# Refining a minibinder against a predicted ATPase

The target is a predicted ATPase from Alphaproteobacteria.

Target sequence: MDRFIILSGCSGGGKSTLLEALKLRGYHIVEEPGRRIVIEELQGDGSALPWVDAPAFARRAIAMSLKDRENATAFPGTVFFDRGLIDAASALEHMTGEPVLASLGRMHRYSRHVFLTPPWPEIYVGDRERRHDFSAAVSEYDRLSAAYPTLGYEIHVLPKVSVGERTDFVLSILGLG

Starting binder sequence: MSSIEEKLERLEKLEERLREALKALEDKAWFGIFDSDDTEEAKKEIEKLLEMVEEAKEELEEEEDDDDDDDDE

The two are predicted to dock like this:
């Protein structure tokens, strides 16, 4: 789906600020599944909470990403996704070895243009006791950077610049700006 | 077991689960499908749920206490 645009990348790399700027420009934003799943699981038996069963959490994220794509067909024009199906499928395959990324990623397409926030330590919020969290974020970024090209996507690494300049970069590549 | 006692037991189990979730979210960064910004928003939602649970428990405890004093008038 050429109008479904994935924004992904390194945690703490400025993705939420960029998504808010795109929303203010009038684009529809689809929120990532993780928080929604946690709240839903807390209201149920909690069996798919990420600290209880991380593979089950990832399977829930796959299912929710598919539903989010289906629901997004109701909105005309460009839709920006805060992560997507490939992120969840890559995580499940990494955890379990189940070869789900190629099949799900081939079947359910997004725009060929994928935007990744790079590791950006100067804006990563944390103290000395949380530096290991940045290392985990970089490892995840590296995995995602490898996963998207295996499915034929073109990765655009966002420049380390202001949110306004990042927004212009994204819209220019998409031919919207 | 009374209806009030059953409701209190369910609220106490929910409270325990919510407090465990806050601890888990504080202790670990979670995979790329659960960003640091989403962690903070989830904590805020869980804290709101905990406040609602505490208020509900107080109301039920007040109902239980009020039953003892009305029969003498």
């Amino acid at each position: 789906m050429d109008r479904f645009i994935i924004l992904s990348g390194c945690s703490g790399g400025g993705k939420s600020t960029l998504l808010e700027a795109l929303k203010l420009r009038g684009y529809h934003i689809v929120e990532e599944p993780g928080r929604r799943i946690v709240i839903e699981e807390l209201q149920g038996d909690g069996s798919a909470l990420p600290w209880v069963d991380a593979p089950a959490f990832a399977r829930r994220a796959i299912a929710m990403s598919l539903k989010d794509r289906e629901n997004a067909t109701a909105f005309p024009g460009t839709v920006f996704f805060d992560r997507g199906l490939i992120d969840a499928a890559s995580a499940l395959e990494h955890m379990t070895g189940e070869p789900v990324l190629a099949s799900l990623g081939r079947m359910h397409r997004y725009s060929r243009h994928v935007f990744l926030t790079p590791p950006w330590p100067e804006i990563y919020v944390g103290d000395r006791e949380r530096r290991h969290d940045f290392s985990a974020a970089v490892s995840e970024y590296d995995r995602l950077s490898a996963a998207y090209p295996t499915l034929g996507y073109e990765i655009h690494v966002l420049p380390k610049v202001s949110v306004g300049e990042r927004t212009d970069f994204v819209l220019s590549i998409l031919g919207l700006g | 077991m009374s209806s009030i006692e059953e409701k209190l037991e369910r609220l106490e189990k929910l409270e325990e689960r919510l407090r465990e979730a806050l601890k888990a979210l504080e202790d670990k960064a979670w995979f790329g499908i659960f960003d640091s910004d989403d962690t903070e928003e989830a904590k805020k939602e869980i804290e709101k749920l905990l406040e609602m649970v505490e208020e509900a428990k107080e109301e039920l405890e007040e109902e239980e206490d009020d039953d003892d004093d009305d029969d003498d008038e």

All structures and effects on binding described here are computed, not measured.

## 1. R17S and D35Q

R17S and D35Q together reduce predicted binding. In the parent sequence, Arg17 on helix 1 hydrogen-bonds to the backbone of target Leu42 and Gly44, while Asp35, in the loop between the helices, forms salt bridges with target Lys15 and Arg83. The variant cannot be placed reliably, but serine's shorter reach and glutamine's lack of charge are both plausible causes.

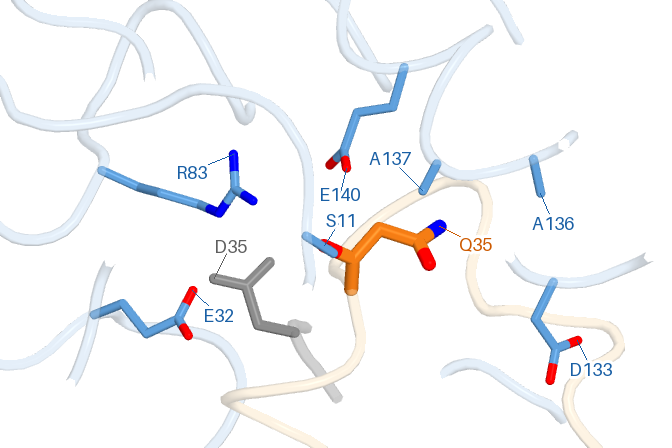
D35Q with target Ser11, Glu32 and Arg83, showing the old side chain in gray, the new one in orange and target residues in blue. Here and below, any dashes link polar atoms that lie close in one sampled model; the text counts only contacts that most of the models share.

## 2. L18T and A29P

With L18T and A29P, predicted binding is improved, and both changes enter the parent sequence. Leu18 on helix 1 rests against target Leu42, and loop residue Ala29 against target Asp133; their replacements only graze the same partners. These contacts do not explain the gain, though proline may help by restricting the loop's shape.

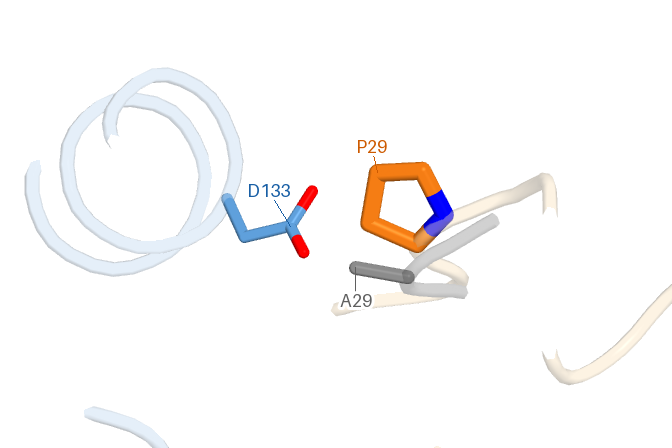
A29P beside target Asp133.

## 3. R17F and A24I

The design carrying R17F and A24I underperforms by a wide margin in silico and is dropped. No dependable complex emerges. On helix 1, phenylalanine cannot reproduce the hydrogen bonds from Arg17 to the target backbone, and a branched isoleucine may crowd the spot where Ala24 meets target Trp51.

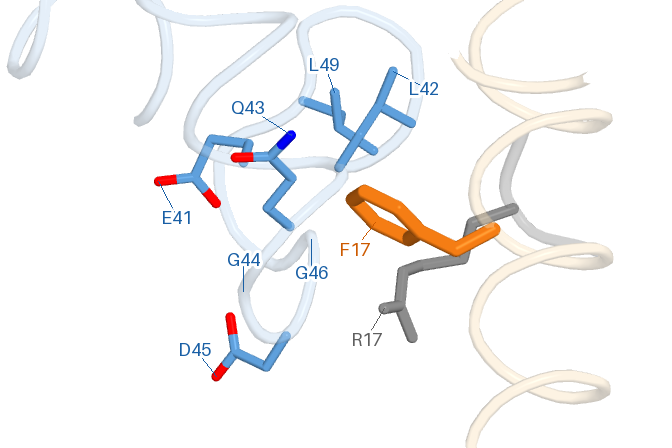
R17F laid onto the parent's pose, near target Leu42, Gly44 and Asp45.

## 4. A21K, L25E, D35Q and E45A

Combining A21K, L25E, D35Q and E45A greatly reduces predicted binding, so the parent sequence stays. The variant's placement is uncertain, leaving only the old contacts as a guide. Charged residues replace Ala21 and Leu25, which lie against target Trp51, while neutral ones replace Asp35 and helix 2 residue Glu45, the salt-bridge partner of target Arg35. Either kind of mismatch could be costly.

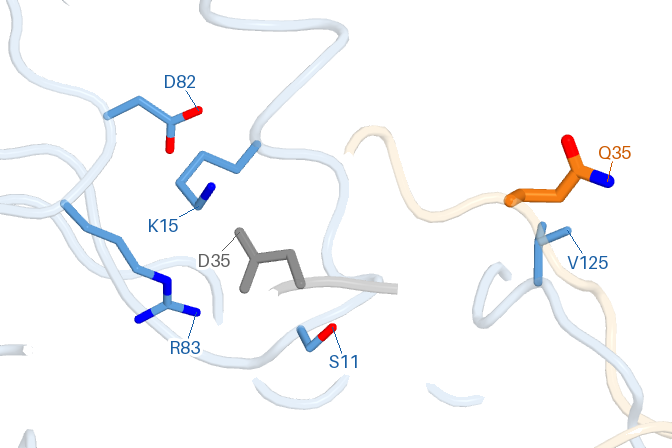
D35Q with target Lys15, Asp82 and Arg83.

## 5. F31I and I46M

F31I and I46M leave predicted binding essentially unchanged and are not kept. In the loop, Ile31 retains the contacts of Phe31 with target Asp133, Ala136 and Ala137 but misses Ser11 and Glu140. On helix 2, Met46 meets target Leu42 just as isoleucine does. Elsewhere, binder Leu14 gains packing and Ile33 loses some, so the effects may cancel.

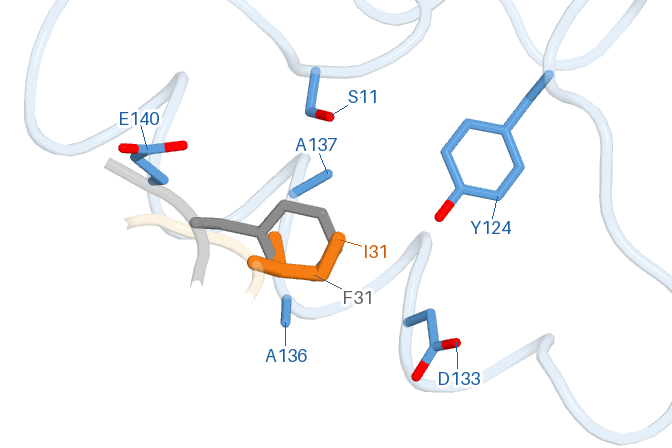
F31I among target Asp133, Ala136, Ala137 and Glu140.

## 6. R17S and D38N

Predicted binding is sharply reduced by R17S with D38N, and both are discarded. Loop residue Asp38 sits near the acidic target residues Glu32 and Asp82, so a neutral asparagine might be expected to ease repulsion. With no reliable model of the complex, that effect cannot be separated from the likely loss of the Arg17 hydrogen bonds.

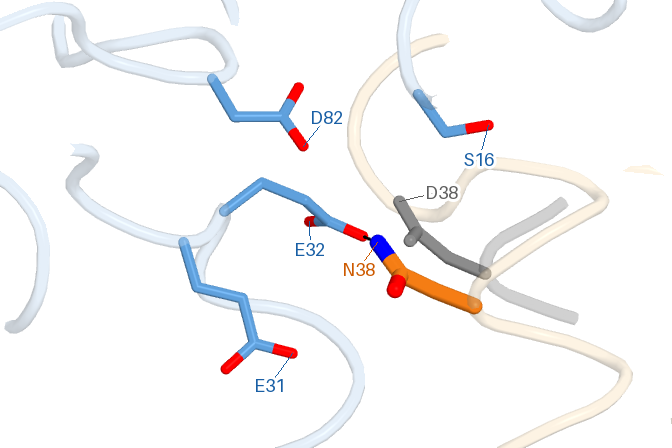
D38N with target Ser16, Glu32 and Asp82.

## 7. A42F

A42F outperforms the parent sequence in silico and is adopted. On helix 2, Ala42 reaches only target Arg35, whereas phenylalanine spans Arg35, Val38 and Ile39. The broad ring probably helps by covering more nonpolar surface on this target helix. Elsewhere, binder Leu25 and Asp37 lose packing, and Asp38 no longer sits close to the like-charged target Glu32.

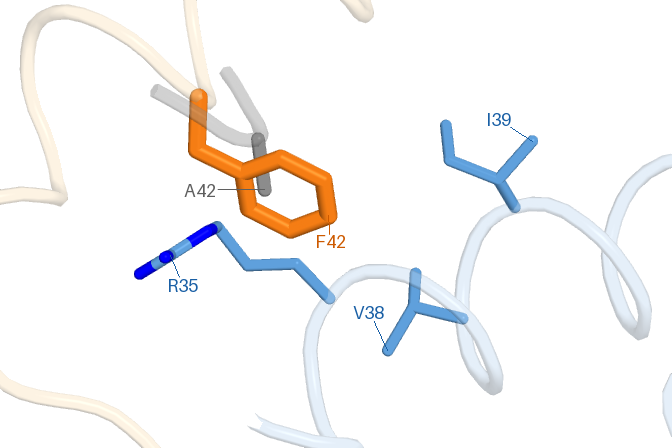
A42F against target Arg35, Val38 and Ile39.

## 8. L14M and I46A

Pairing L14M with I46A reduces predicted binding, and neither is retained. Leu14 on helix 1 touches target Leu42 and Gln43, but methionine keeps only Gln43. Ala46 gives up a faint contact with target Ile39. Binder Arg17 also loses its hydrogen bond to target Leu42, and Ala24 leaves target Trp51. These losses appear to outweigh new contacts along helix 2.

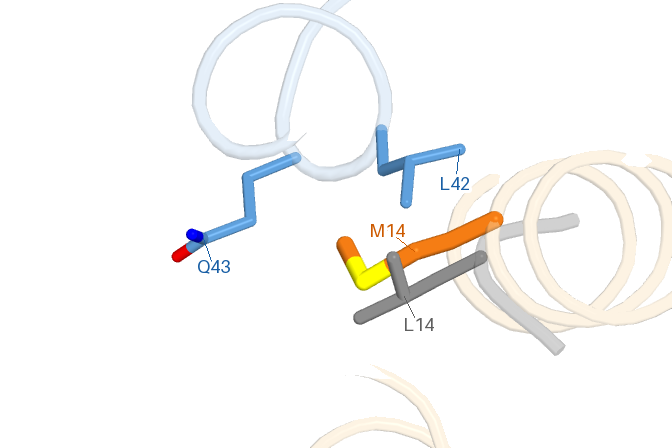
L14M beside target Leu42 and Gln43.

## 9. S3P and F34I

The S3P and F34I design performs much like the parent sequence in silico and does not replace it. Position 3, at the start of helix 1, stays out of the interface with either residue. In the loop, Phe34 leans on target Arg35 and Ile34 on target Gly34, apparently an even trade.

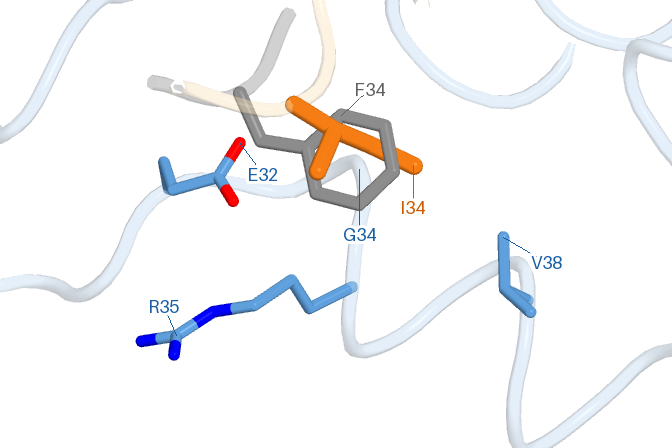
F34I near target Gly34, Arg35 and Val38.

## 10. W30S and I33L

After W30S and I33L, predicted binding is about the same, and the parent sequence stands. Ser30 gives up the tryptophan's packing against target Pro50 and only brushes Ser11. Leu33 keeps the isoleucine's contact with target Phe57 and adds Asp87. A gain at one loop position may offset a loss at the other.

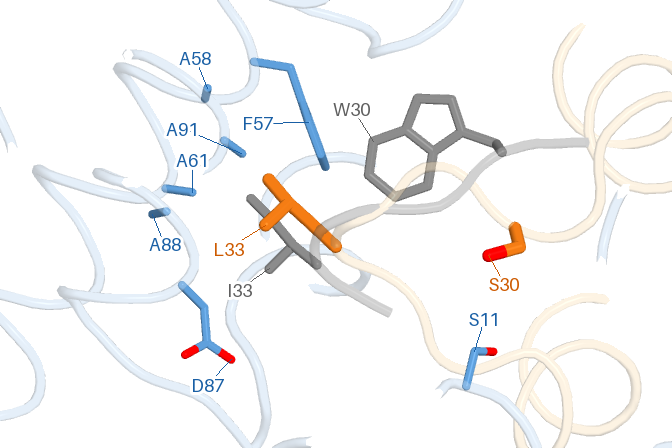
I33L and W30S with target Ser11, Phe57 and Asp87.

## 11. F31A and I33F

F31A with I33F makes no clear difference to predicted binding and is set aside. Ala31 touches only target Ala136, where Phe31 reaches Ser11, Asp133 and Ala137. The larger Phe33 extends beyond target Phe57 to Ala54 and Met95, which may compensate.

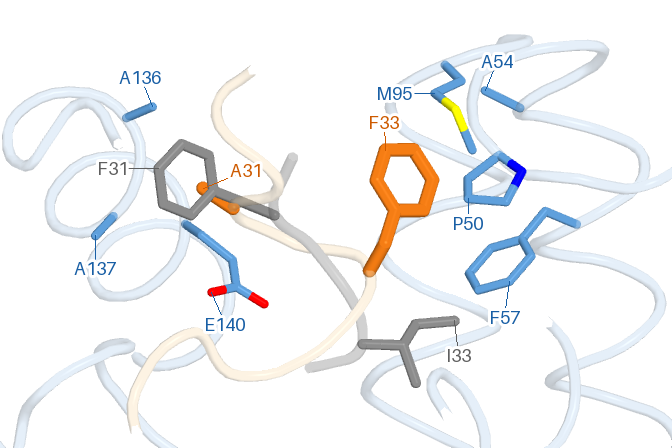
I33F and F31A with target Ala54, Phe57, Met95 and Ala136.

## 12. A21L and E45Y

In silico, the A21L and E45Y design underperforms, so it is dropped. Leu21 keeps the alanine's contacts with target Leu42 and Trp51 and adds Val38, while Tyr45 meets target Ile39 as glutamate does. The contacts give no reason for the decline, a reminder that extra packing does not guarantee a better prediction.

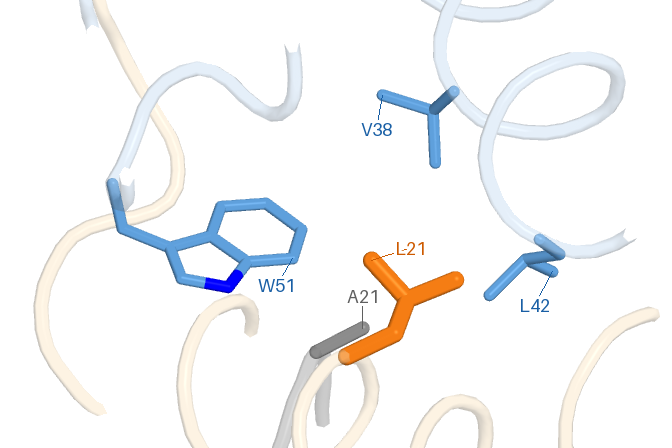
A21L among target Val38, Leu42 and Trp51.

## 13. L14A, S36L, D38Y and F42A

L14A, S36L, D38Y and F42A together bring a large reduction in predicted binding, and none is kept. The complex cannot be modelled with confidence. The alanines remove side chains that cover the target helix running from Arg35 to Gln43. In the binder's loop, leucine cannot supply the Ser36 side-chain hydrogen bond to target Gly12, and tyrosine cannot replace the Asp38 salt bridge to target Arg35. Any of these could contribute.

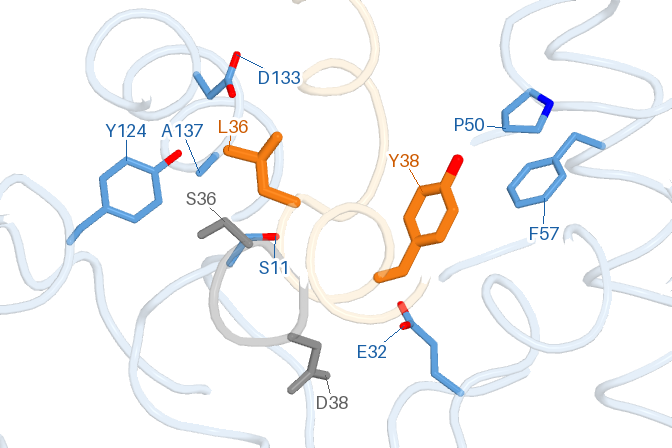
S36L and D38Y with target Ser11, Glu32 and Tyr124.

## 14. L25F

L25F alone reduces predicted binding and is not carried forward. In this parent sequence, Leu25 on helix 1 has no stable target contact. Phenylalanine just grazes target Glu129, and binder Trp30 gains a contact with target Val38. Neither observation accounts for the result.

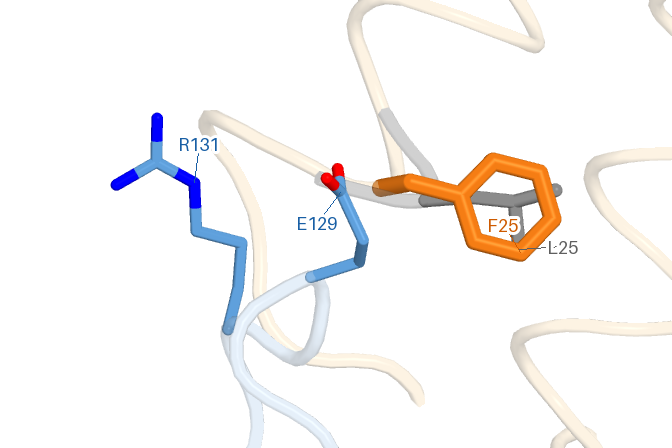
L25F near target Glu129 and Arg131.

## 15. P29Q, S36Q, D37E and L49A

The design with P29Q, S36Q, D37E and L49A strongly underperforms in silico and is discarded. It has no trustworthy placement. In the parent sequence, Ser36 hydrogen-bonds to target Ser11 and Gly12, and Asp37 to the backbone of target Lys15. Longer side chains may not fit this geometry, even with polarity or charge preserved. Losing the rigidity of Pro29, or the light contact of helix 2 residue Leu49 with target Leu42 and Gln43, may also matter.

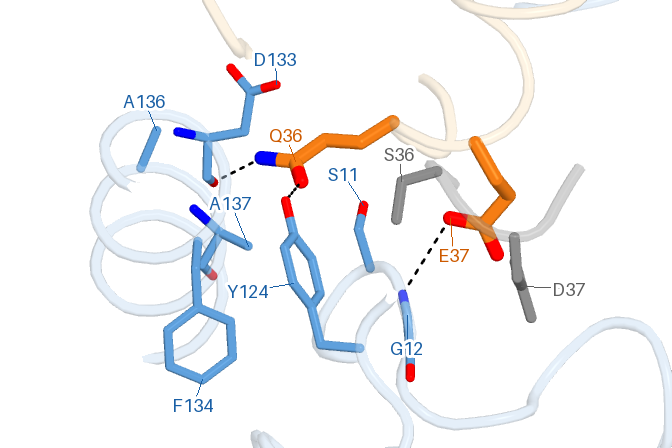
S36Q and D37E with target Ser11, Gly12 and Tyr124.

## 16. K28N, W30S, G32L and I33L

Predicted binding is improved by K28N, W30S, G32L and I33L, and these loop changes join the parent sequence. Gly32 offers only a backbone hydrogen bond to target Glu140, whereas Leu32 packs against Ala91, Met95 and Glu140. Leu33 takes over that bond and nestles among target Phe57, Ala58, Asp87, Ala88 and Ala91. Asn28 and Ser30 make only glancing contacts, while binder Phe31 now meets target Pro50 and Trp51.

Because W30S and I33L are neutral together in design 10, the gain seems to require G32L or K28N. The new packing makes G32L the likelier contributor, though no design isolates it.

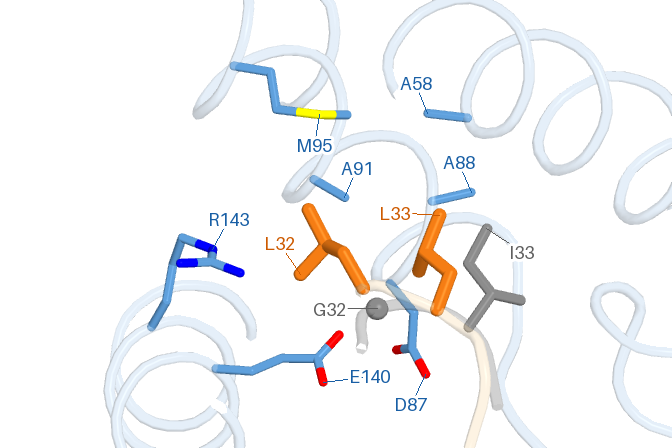
I33L and G32L with target Ala58, Ala88, Ala91, Met95 and Glu140.

## 17. L33F, F34I, D38G and E73D

With L33F, F34I, D38G and E73D, predicted binding holds roughly steady, and the parent sequence is retained. Phe33 trades target Ala58, Ala91 and Glu140 for Ala61 and Arg83, and Ile34 loses target Val38. Gly38 lacks the aspartate's hydrogen bond to target Ser16, suggesting that this bond is dispensable here. The binder's terminal residue 73 makes no lasting contact either way.

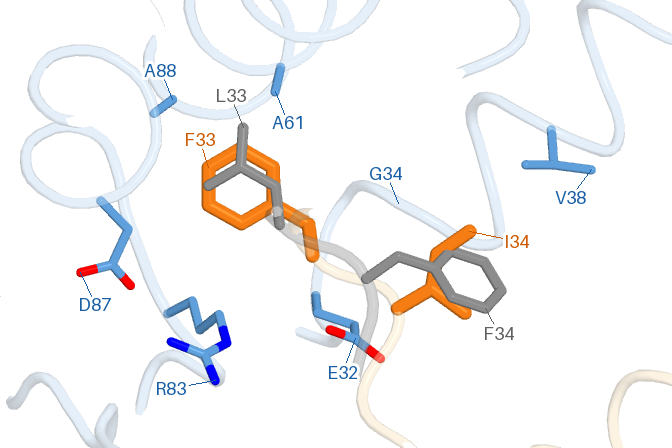
L33F and F34I with target Gly34, Ala61, Arg83 and Asp87.

## 18. F34I and T39I

F34I and T39I improve predicted binding, and both are kept. Ile34 stays against target Gly34 and exchanges Arg35 and Val38 for Phe57. On helix 2, Ile39 loses the threonine's faint contact with target Arg35, while binder Leu25, Glu45 and Leu49 gain packing. Since F34I brings no gain in designs 9 and 17, T39I may act indirectly or in concert with it.

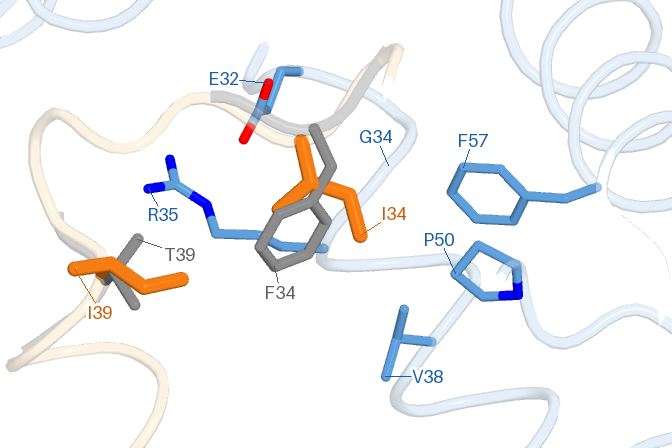
F34I and T39I with target Gly34, Arg35 and Phe57.

## What this target wants from a binder

Design 18 is the best overall and far outperforms the starting sequence in silico, with a confidently predicted interface. It carries L18T, K28N, A29P, W30S, G32L, I33L, F34I, T39I and A42F.

Final binder sequence: MSSIEEKLERLEKLEERTREALKALEDNPSFLLIDSDDIEEFKKEIEKLLEMVEEAKEELEEEEDDDDDDDDE

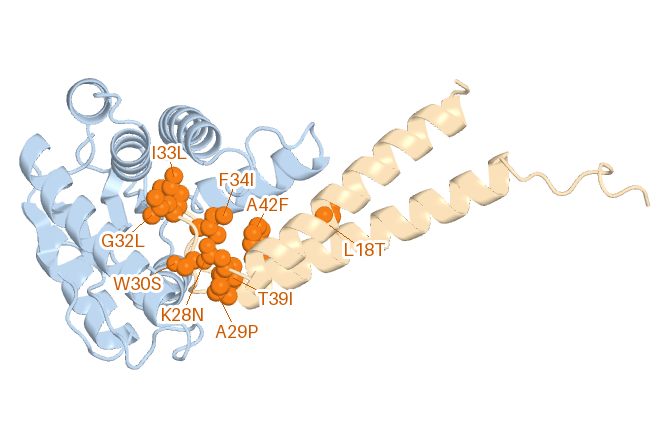
The final complex, with the target in pale blue, the binder in pale orange and side chains that differ from the start as orange spheres.

The predictions favor a binder loop with a nonpolar stretch followed by a polar one. Phe31 covers target Pro50 and Trp51, while Leu32, Leu33 and Ile34 fill the surface around target Phe57, Ala91 and Met95; positions 33 and 34 accept several hydrophobic shapes. Next come short polar side chains: Asp35 pairs with target Lys15 and Arg83, and Ser36 and Asp37 hydrogen-bond to the target segment from Ser11 to Ser16.

On the binder's helices, the predictions favor Arg17 for reaching the target backbone, small Ala21 and Ala24 with aliphatic Leu25 against target Trp51, Leu14 against target Leu42, and a broad aromatic Phe42 across target Arg35, Val38 and Ile39. They disfavor phenylalanine at position 25. Designs that replace Arg17, neutralize Asp35, or enlarge Ala21 or Ser36 also underperform in silico, although those changes always come with others, so their individual costs remain uncertain.